# Designing a minibinder for adenosylcobinamide kinase

The target is adenosylcobinamide kinase from Mycobacteriales, an enzyme of coenzyme B12 biosynthesis.

Target sequence (possibly a single domain): MITLVLGGARSGKSAWAEALFPPGAEVLYVATARPWPGDEDFAARIRAHQERRPSHWVTEDSAELHDALLTHPEGNILVDDLGTWLTHQLDQAQAWERPRGFIAPAVDKLLAALHRTSARVVLVTPEVGLGVIPETPAGRLFRDELGWLNARVAELADEVVLVVAGIPLTLKSES

Starting binder, 65 residues: SLEENFVSIMAVLGVDPDDAERFYRRMVAKHSDEPDPRKVWYHALMKLMSYVPQDDDDLEALLRN

In silico complex, binder last:
Amino acid sequence: MITLVLGGARSGKSAWAEALFPPGAEVLYVATARPWPGDEDFAARIRAHQERRPSHWVTEDSAELHDALLTHPEGNILVDDLGTWLTHQLDQAQAWERPRGFIAPAVDKLLAALHRTSARVVLVTPEVGLGVIPETPAGRLFRDELGWLNARVAELADEVVLVVAGIPLTLKSES
Amino acid sequence: SLEENFVSIMAVLGVDPDDAERFYRRMVAKHSDEPDPRKVWYHALMKLMSYVPQDDDDLEALLRN
Repeated sequence: MITLVLGGARSGKSAWAEALFPPGAEVLYVATARPWPGDEDFAARIRAHQERRPSHWVTEDSAELHDALLTHPEGNILVDDLGTWLTHQLDQAQAWERPRGFIAPAVDKLLAALHRTSARVVLVTPEVGLGVIPETPAGRLFRDELGWLNARVAELADEVVLVVAGIPLTLKSES
Repeated sequence: SLEENFVSIMAVLGVDPDDAERFYRRMVAKHSDEPDPRKVWYHALMKLMSYVPQDDDDLEALLRN
């Protein structure tokens, strides 16, 4: 079962997504941010957040997201988040000055892994497109690529939820 | 510019432009020994974005510092 959790800044989306897993469940927490080596306060924040999560949750913070999904075909997986995942993909591909769709192969790999999995997957993503038009080409690319990614994942997902002020609005549910 | 791109991307994620600008300038100053400004830019994005989904007091503290 795949759930996509969208929200804006300060929406409570990550906390709401974490609460979807039953108490005592083992969860693979896939952290998609890639901290700069030697940035000690960033590393300390990551450790502090790991300590706030249940001790039996396991953090995956180095594998590619599609590989983490393929090597954990069952169980519970929380992906946090698609915004940092996308930023990493755009940067690795040197895509910031390329046309939209340049990283489609990376997106297709992720979608294929999501399609195959039997795991309970919850993905957290920023909601975009409700704000003002970004002032730069890089800002427009990021908004457009993330919006497209969110739409592609939402088509595949069994459940899509928009979290506003900590309150879920169901956009899609399995019938 | 790199700063303009940074501010524009973070605004998509709902970060106040003045806060993003201050954060970016602090990251540049903190890493003034790094010769590649795009490396600082990318890591500033990754760092600030990692706080946004958590929606906690840590984001506010980061932006004030």

The site includes a hydrophobic patch around target W96, V128 and F142, a surface lined by F42, T84, T87 and H88, and a loop carrying W36 and D39. Nearby lie the target's basic R10, R45 and R52. Binder helices 1 and 3 make most of the starting contacts.

All structures and effects on binding here are computed, not measured. Each round mutates the best design so far and is compared with it.

## Round 1: L45->G and S50->G

This pair in helix 3 is computed to be unfavorable. Binder L45 rests against target T87, and S50 against target F42; the glycines give up both contacts. Glycine also tends to destabilize helices, which may add to the cost.

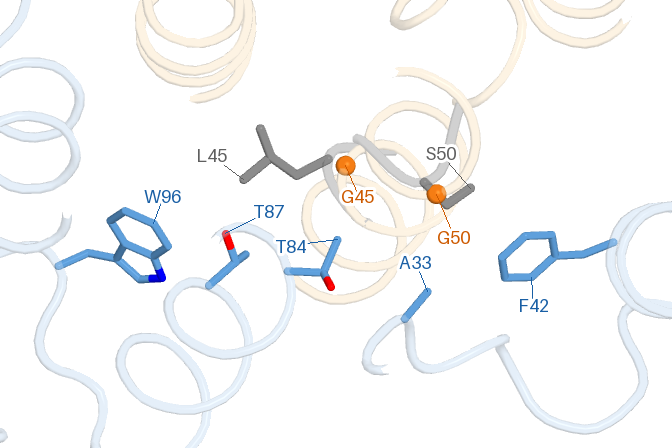
S50->G and L45->G near target F42, T84 and T87, with old side chains gray, new ones orange and target residues blue. Dashes in these pictures mark polar contacts in a single prediction; only those that persist from model to model count as bonds in the text.

## Round 2: I9->F and L13->Q

These helix 1 mutations come out far behind in the prediction. Binder I9 normally meets target W96, A138 and F142, while L13 meets P126 and F142. The variant cannot be placed reliably, so its contacts are unknown. A bulky ring and a polar amide plausibly suit this hydrophobic patch poorly.

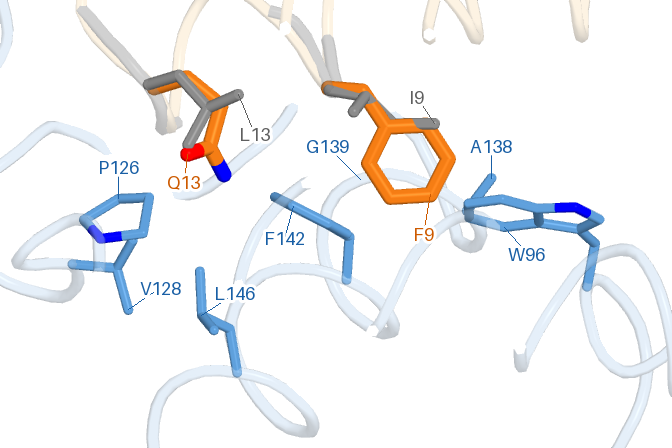
L13->Q and I9->F near target W96, P126 and F142, with the variant laid onto the earlier design's pose.

## Round 3: V12->W and Q54->T

The prediction puts this variant behind. Tryptophan keeps valine's contacts with target V128, P134 and R143 but misses F142. In helix 3, threonine still touches target H49 but loses glutamine's hydrogen bonds to Y29, H49 and D80, probably for lack of reach.

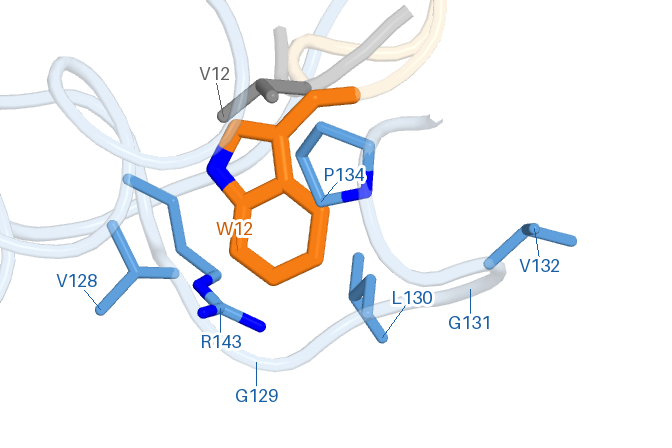
V12->W beside target V128, P134 and R143.

## Round 4: M27->E, K30->Y, L45->Y and Q54->G

Together these are computed to be unfavorable. In helix 2, E27 puts a negative charge near target D39, and Y30 forfeits lysine's salt bridges to target D39 and D41. Binder Y45 gains a hydrogen bond to target T87, but G54 loses all of glutamine's. Any of these costs could explain the result.

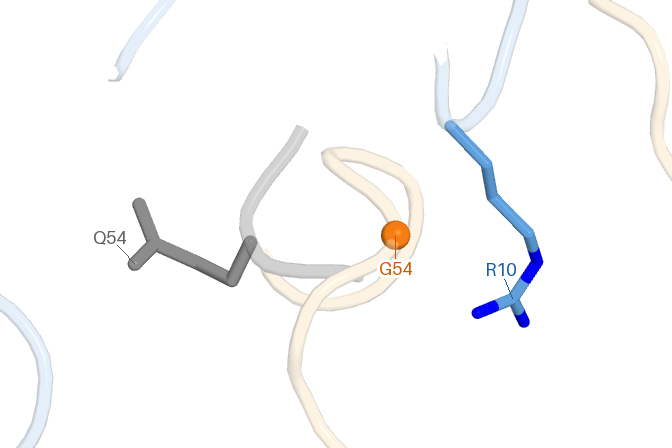
Q54->G near target R10, with the old binder laid onto the new pose.

## Round 5: N5->D, H43->N, Y51->A and E60->D

This set comes out ahead in the prediction and is carried forward. Like histidine, binder N43 lies against target W36, but it adds hydrogen bonds to that residue's backbone and to target D39. Binder D5 keeps the hydrogen bond to target T136, D60 keeps the salt bridge to target R10, and A51 gives up tyrosine's contact with target R45. The new bonds are a plausible source of the gain, though no mutation is tested alone.

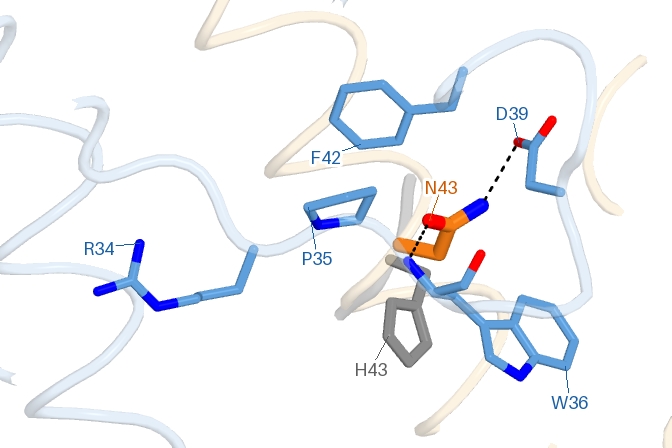
H43->N beside target P35, W36 and D39.

## Round 6: I9->V, V12->Y, E34->Y and K47->S

The combination is computed to be unfavorable. The shorter binder V9 retains target F142 but no longer reaches W96 or A138. Binder Y12 and Y34 touch the same partners as their predecessors, so their bulk recruits no new ones. Binder S47 trades salt bridges with target D39 and D41 for hydrogen bonds to R45. Thinner packing at position 9 is one possible cause.

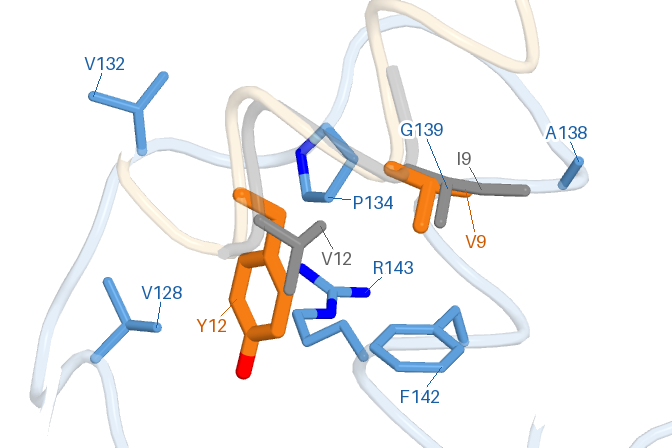
V12->Y and I9->V near target V128, P134, A138 and F142.

## Round 7: S8->F and R38->Y

The prediction places this pair far behind. Binder S8 hydrogen-bonds to the backbone of target E135 and T136 and to the T136 side chain. Phenylalanine has no hydroxyl for those bonds and leans on target P134, G139 and R143 instead. Position 38 only grazes the target before and after, making the lost serine the likelier cause.

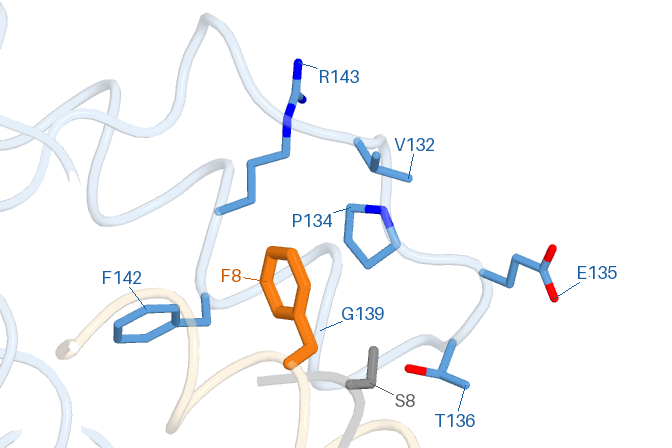
S8->F near target P134, E135, T136 and R143.

## Round 8: M49->L and P53->N

The predicted result is about level, and neither mutation is kept. In helix 3, leucine touches target G83 and T84, whereas methionine spans T84, T87 and F142. Binder N53 replaces a backbone hydrogen bond to target S14 with bonds to K13 and D81. Gains and losses may cancel, or both may be minor.

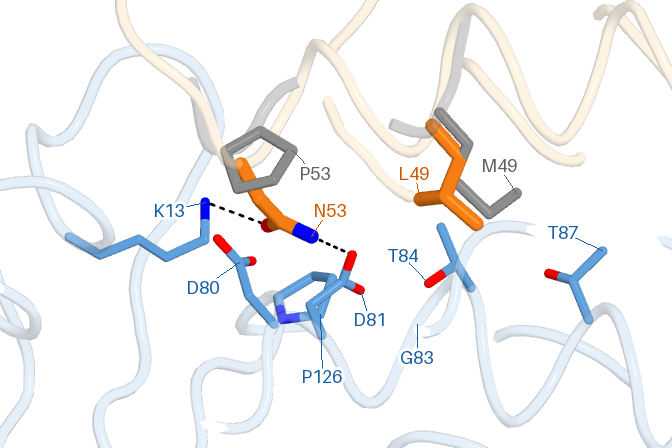
P53->N and M49->L near target K13, D81, G83 and T84.

## Round 9: I9->M, E34->W, K47->R and M49->V

These are computed to be strongly unfavorable. Binder M9 loses target A138, and V49 retains only target T84. Binder W34 moves from target W36 to D39, while R47 keeps the salt bridge to D39 but not D41. Packing thins in several places, and valine is a poor helix former, but no single culprit emerges.

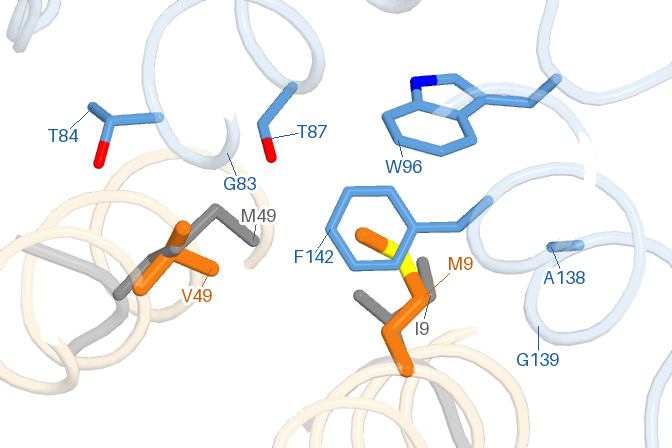
I9->M and M49->V near target T84, W96, A138 and F142.

## Round 10: K47->L and P53->A

This pair comes out ahead in the prediction and joins the best design so far. Binder L47 abandons salt bridges to target D39 and D41 and nestles against F42 and R45. Binder A53 touches target D81, losing the backbone bond to S14.

Meanwhile, binder Y42 gains contacts with target P35 and W36 and a hydrogen bond to the R34 backbone, although binder H31 and E34 leave W36. Better packing may outweigh the lost charge pairs, and alanine may suit the helix better than proline.

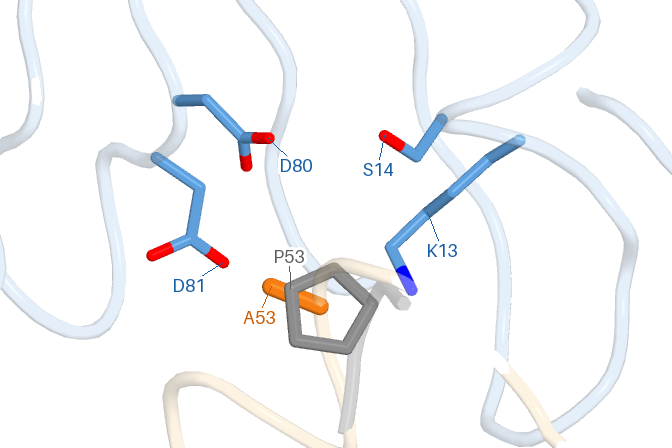
P53->A near target S14 and D81.

## Round 11: A44->S and M49->Q

Predicted binding is essentially unchanged, so the pair is set aside. Position 44 makes no lasting target contact with either residue. Binder Q49 loses target F142 but stays against T84 and hydrogen-bonds to T87 and the G83 backbone. Polar contacts apparently can substitute for methionine's packing here.

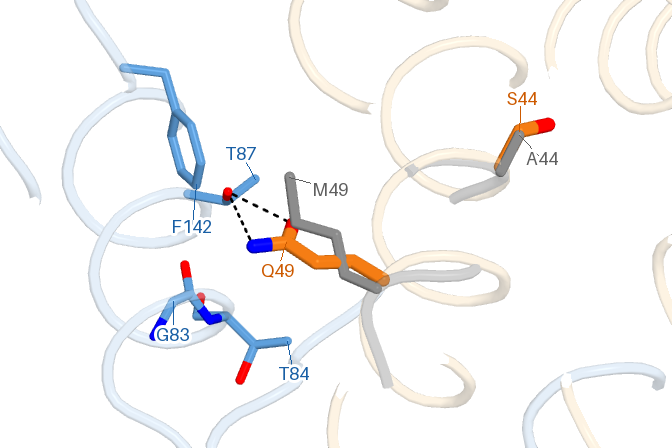
M49->Q and A44->S, with target G83, T84, T87 and F142.

## Round 12: H31->R and M49->Q

The prediction shows no real difference, and neither is retained. In helix 2, arginine turns histidine's glancing contact with target D39 into a salt bridge. Binder Q49 again bonds to target G83 and T87. The added charge pair brings no evident benefit.

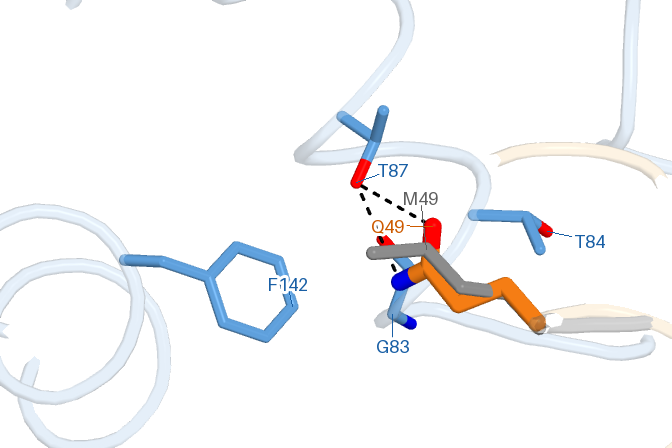
M49->Q among target G83, T84, T87 and F142.

## Round 13: E4->M, K30->E, L45->M and M46->R

This variant falls far behind in the prediction. Binder M46 is surrounded by target A33, P35, F42, T84, T87 and H88. Arginine hydrogen-bonds to R34 and H88 but loses A33, P35 and both threonines, suggesting a poor fit. Binder E30 also turns a salt bridge with target D41 into likely repulsion. Binder M4 settles against target T136, while M45 loses an already faint contact.

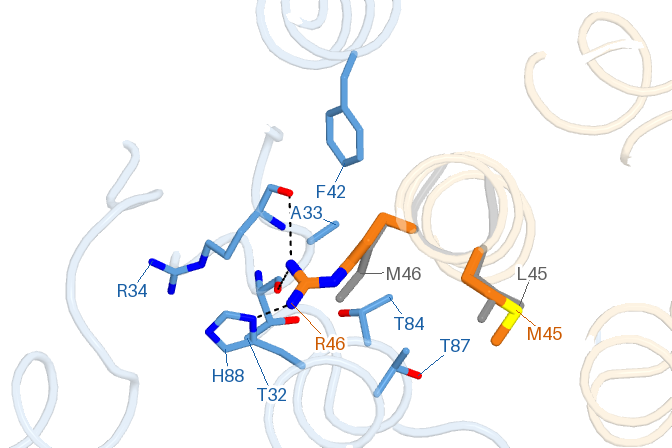
M46->R and L45->M near target R34, F42, T87 and H88.

## Round 14: L13->N, L45->E, M46->Y and Q54->H

The computed effect is strongly unfavorable. Binder N13 loses target P126, and E45 brings a like charge close to target D91. Binder Y46 hydrogen-bonds to target H88 and D91 but sheds the same contacts as arginine. Binder H54 keeps the bond to target Y29 and swaps those to R45 and H49 for one to D80. The new bonds apparently cannot offset lost packing and repulsion.

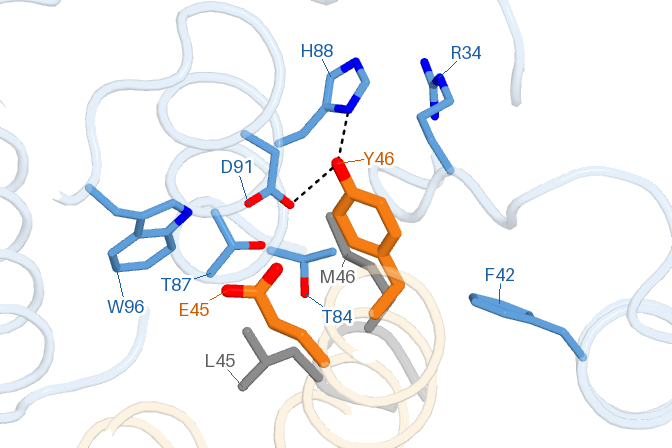
M46->Y and L45->E near target F42, T87, H88 and D91.

## Round 15: M46->N, D56->E, L59->Y and L62->W

This set comes out behind in the prediction. Of methionine's partners, binder N46 keeps only target F42, adding a bond to the R34 backbone. In helix 4, E56 leaves target R10 for salt bridges with R45 and R52, W62 rests against target R45, and Y59 remains peripheral. Given those added contacts, position 46 is the likeliest liability. All three replacements there coincide with binder Y42 losing its bond to target R34.

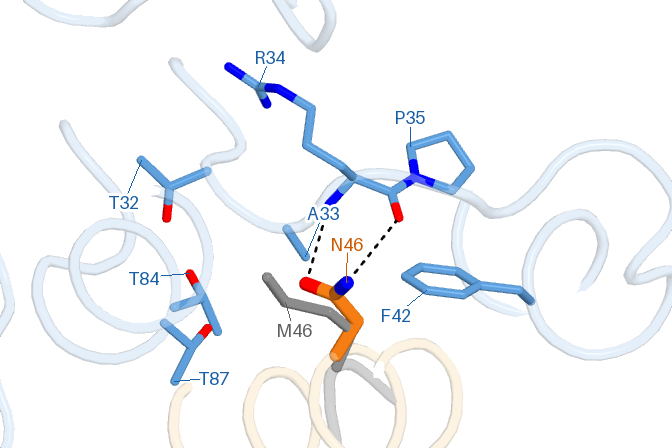
M46->N near target A33, R34, F42 and T84.

## Round 16: D33->G and M49->Q

The pair is computed to be neutral and is not adopted. Binder loop position 33 stays clear of the target either way. Glutamine 49 repeats its bonds to target G83 and T87, supporting the view that it is an even trade for methionine.

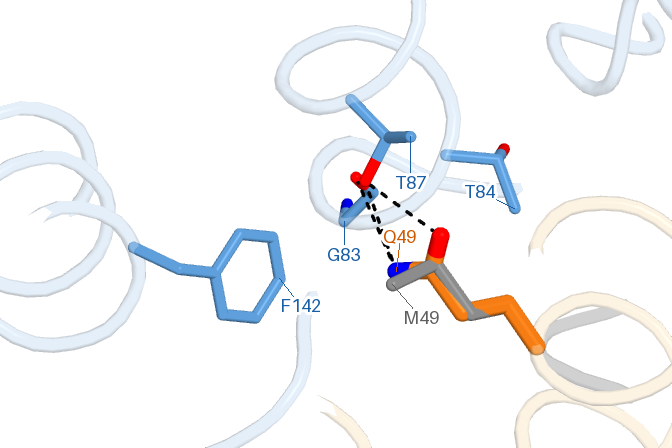
M49->Q beside target G83, T84 and T87.

## Round 17: R38->Y, M49->S, V52->I and L62->I

The prediction is roughly a tie, so the best design so far stands. Binder Y38 exchanges a salt bridge with target D91 for hydrogen bonds to D91 and W96 and contact with W36. Binder S49 only brushes target T84, I52 keeps target A9 and adds a backbone bond to K13, and I62 meets target R45. Tolerance of Y38 here further implicates S8->F in round 7, although the background differs.

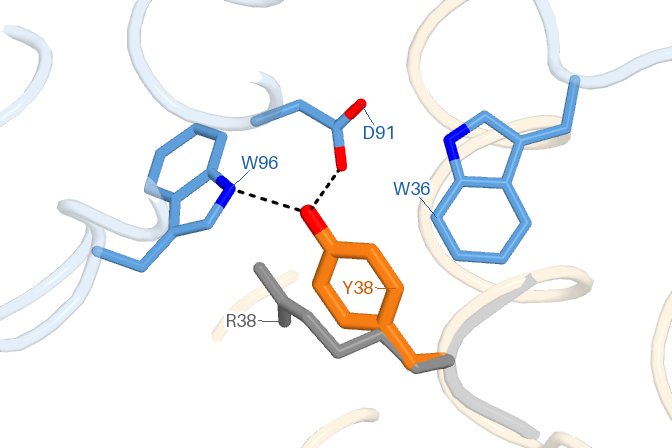
R38->Y among target W36, D91 and W96.

## Round 18: H31->R and D58->E

Predicted binding holds steady, and neither mutation is kept. Binder R31 again pairs with target D39. In helix 4, E58 preserves aspartate's salt bridges to target R45 and R52 and its hydrogen bond to H49, while touching them more broadly. Either acid seems to serve.

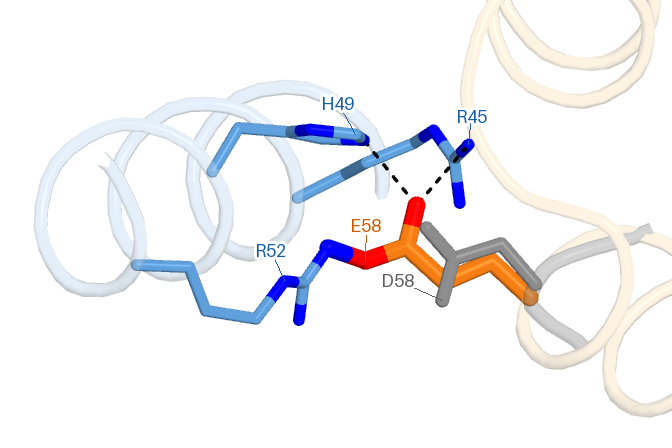
D58->E beside target R45, H49 and R52.

## The best design

The round 10 design is best overall, coming out ahead of the start with a confidently predicted interface. It carries N5->D, H43->N, K47->L, Y51->A, P53->A and E60->D.

Final sequence: SLEEDFVSIMAVLGVDPDDAERFYRRMVAKHSDEPDPRKVWYNALMLLMSAVAQDDDDLDALLRN

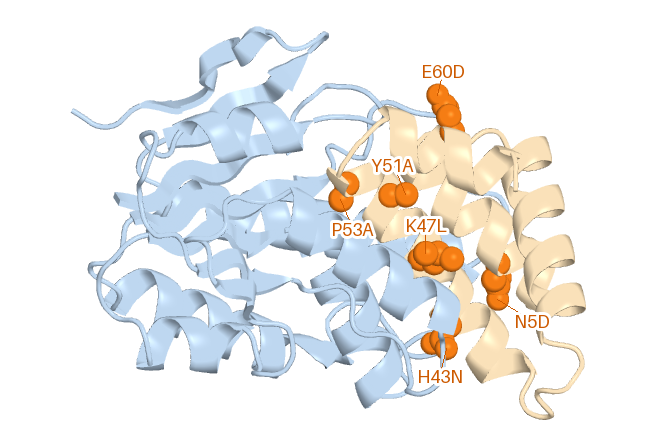
The final complex, with the target pale blue, the binder pale orange and side chains that differ from the start as orange spheres.

## What this target wants

Mutations are tested in groups, so these preferences are inferences. In binder helix 1, the predictions favor a small hydrogen-bonding S8 against target E135 and T136, and aliphatic I9, V12 and L13 around target F142.

In binder helix 3, they favor flexible, nonpolar M46 among target F42, T84, T87 and H88, with binder Y42 alongside. A long amide, Q54, suits target Y29 and H49. The favorable rounds bring binder N43 to the target W36 backbone, L47 against target F42 and R45, and A53 beside target D81. Binder positions 38 and 49 appear more tolerant.

In binder helix 4, acids at 58 and 60 complement target R45, R52 and R10 in the models.

The predictions argue against aromatic rings at binder positions 8, 9 and 12, polar residues at 13, replacing M46 or Q54, glycines within helix 3, and new acids near target D39, D41 or D91. Additional salt bridges and hydrogen bonds often bring no predicted gain, so preserving the close nonpolar fit is the better-supported priority.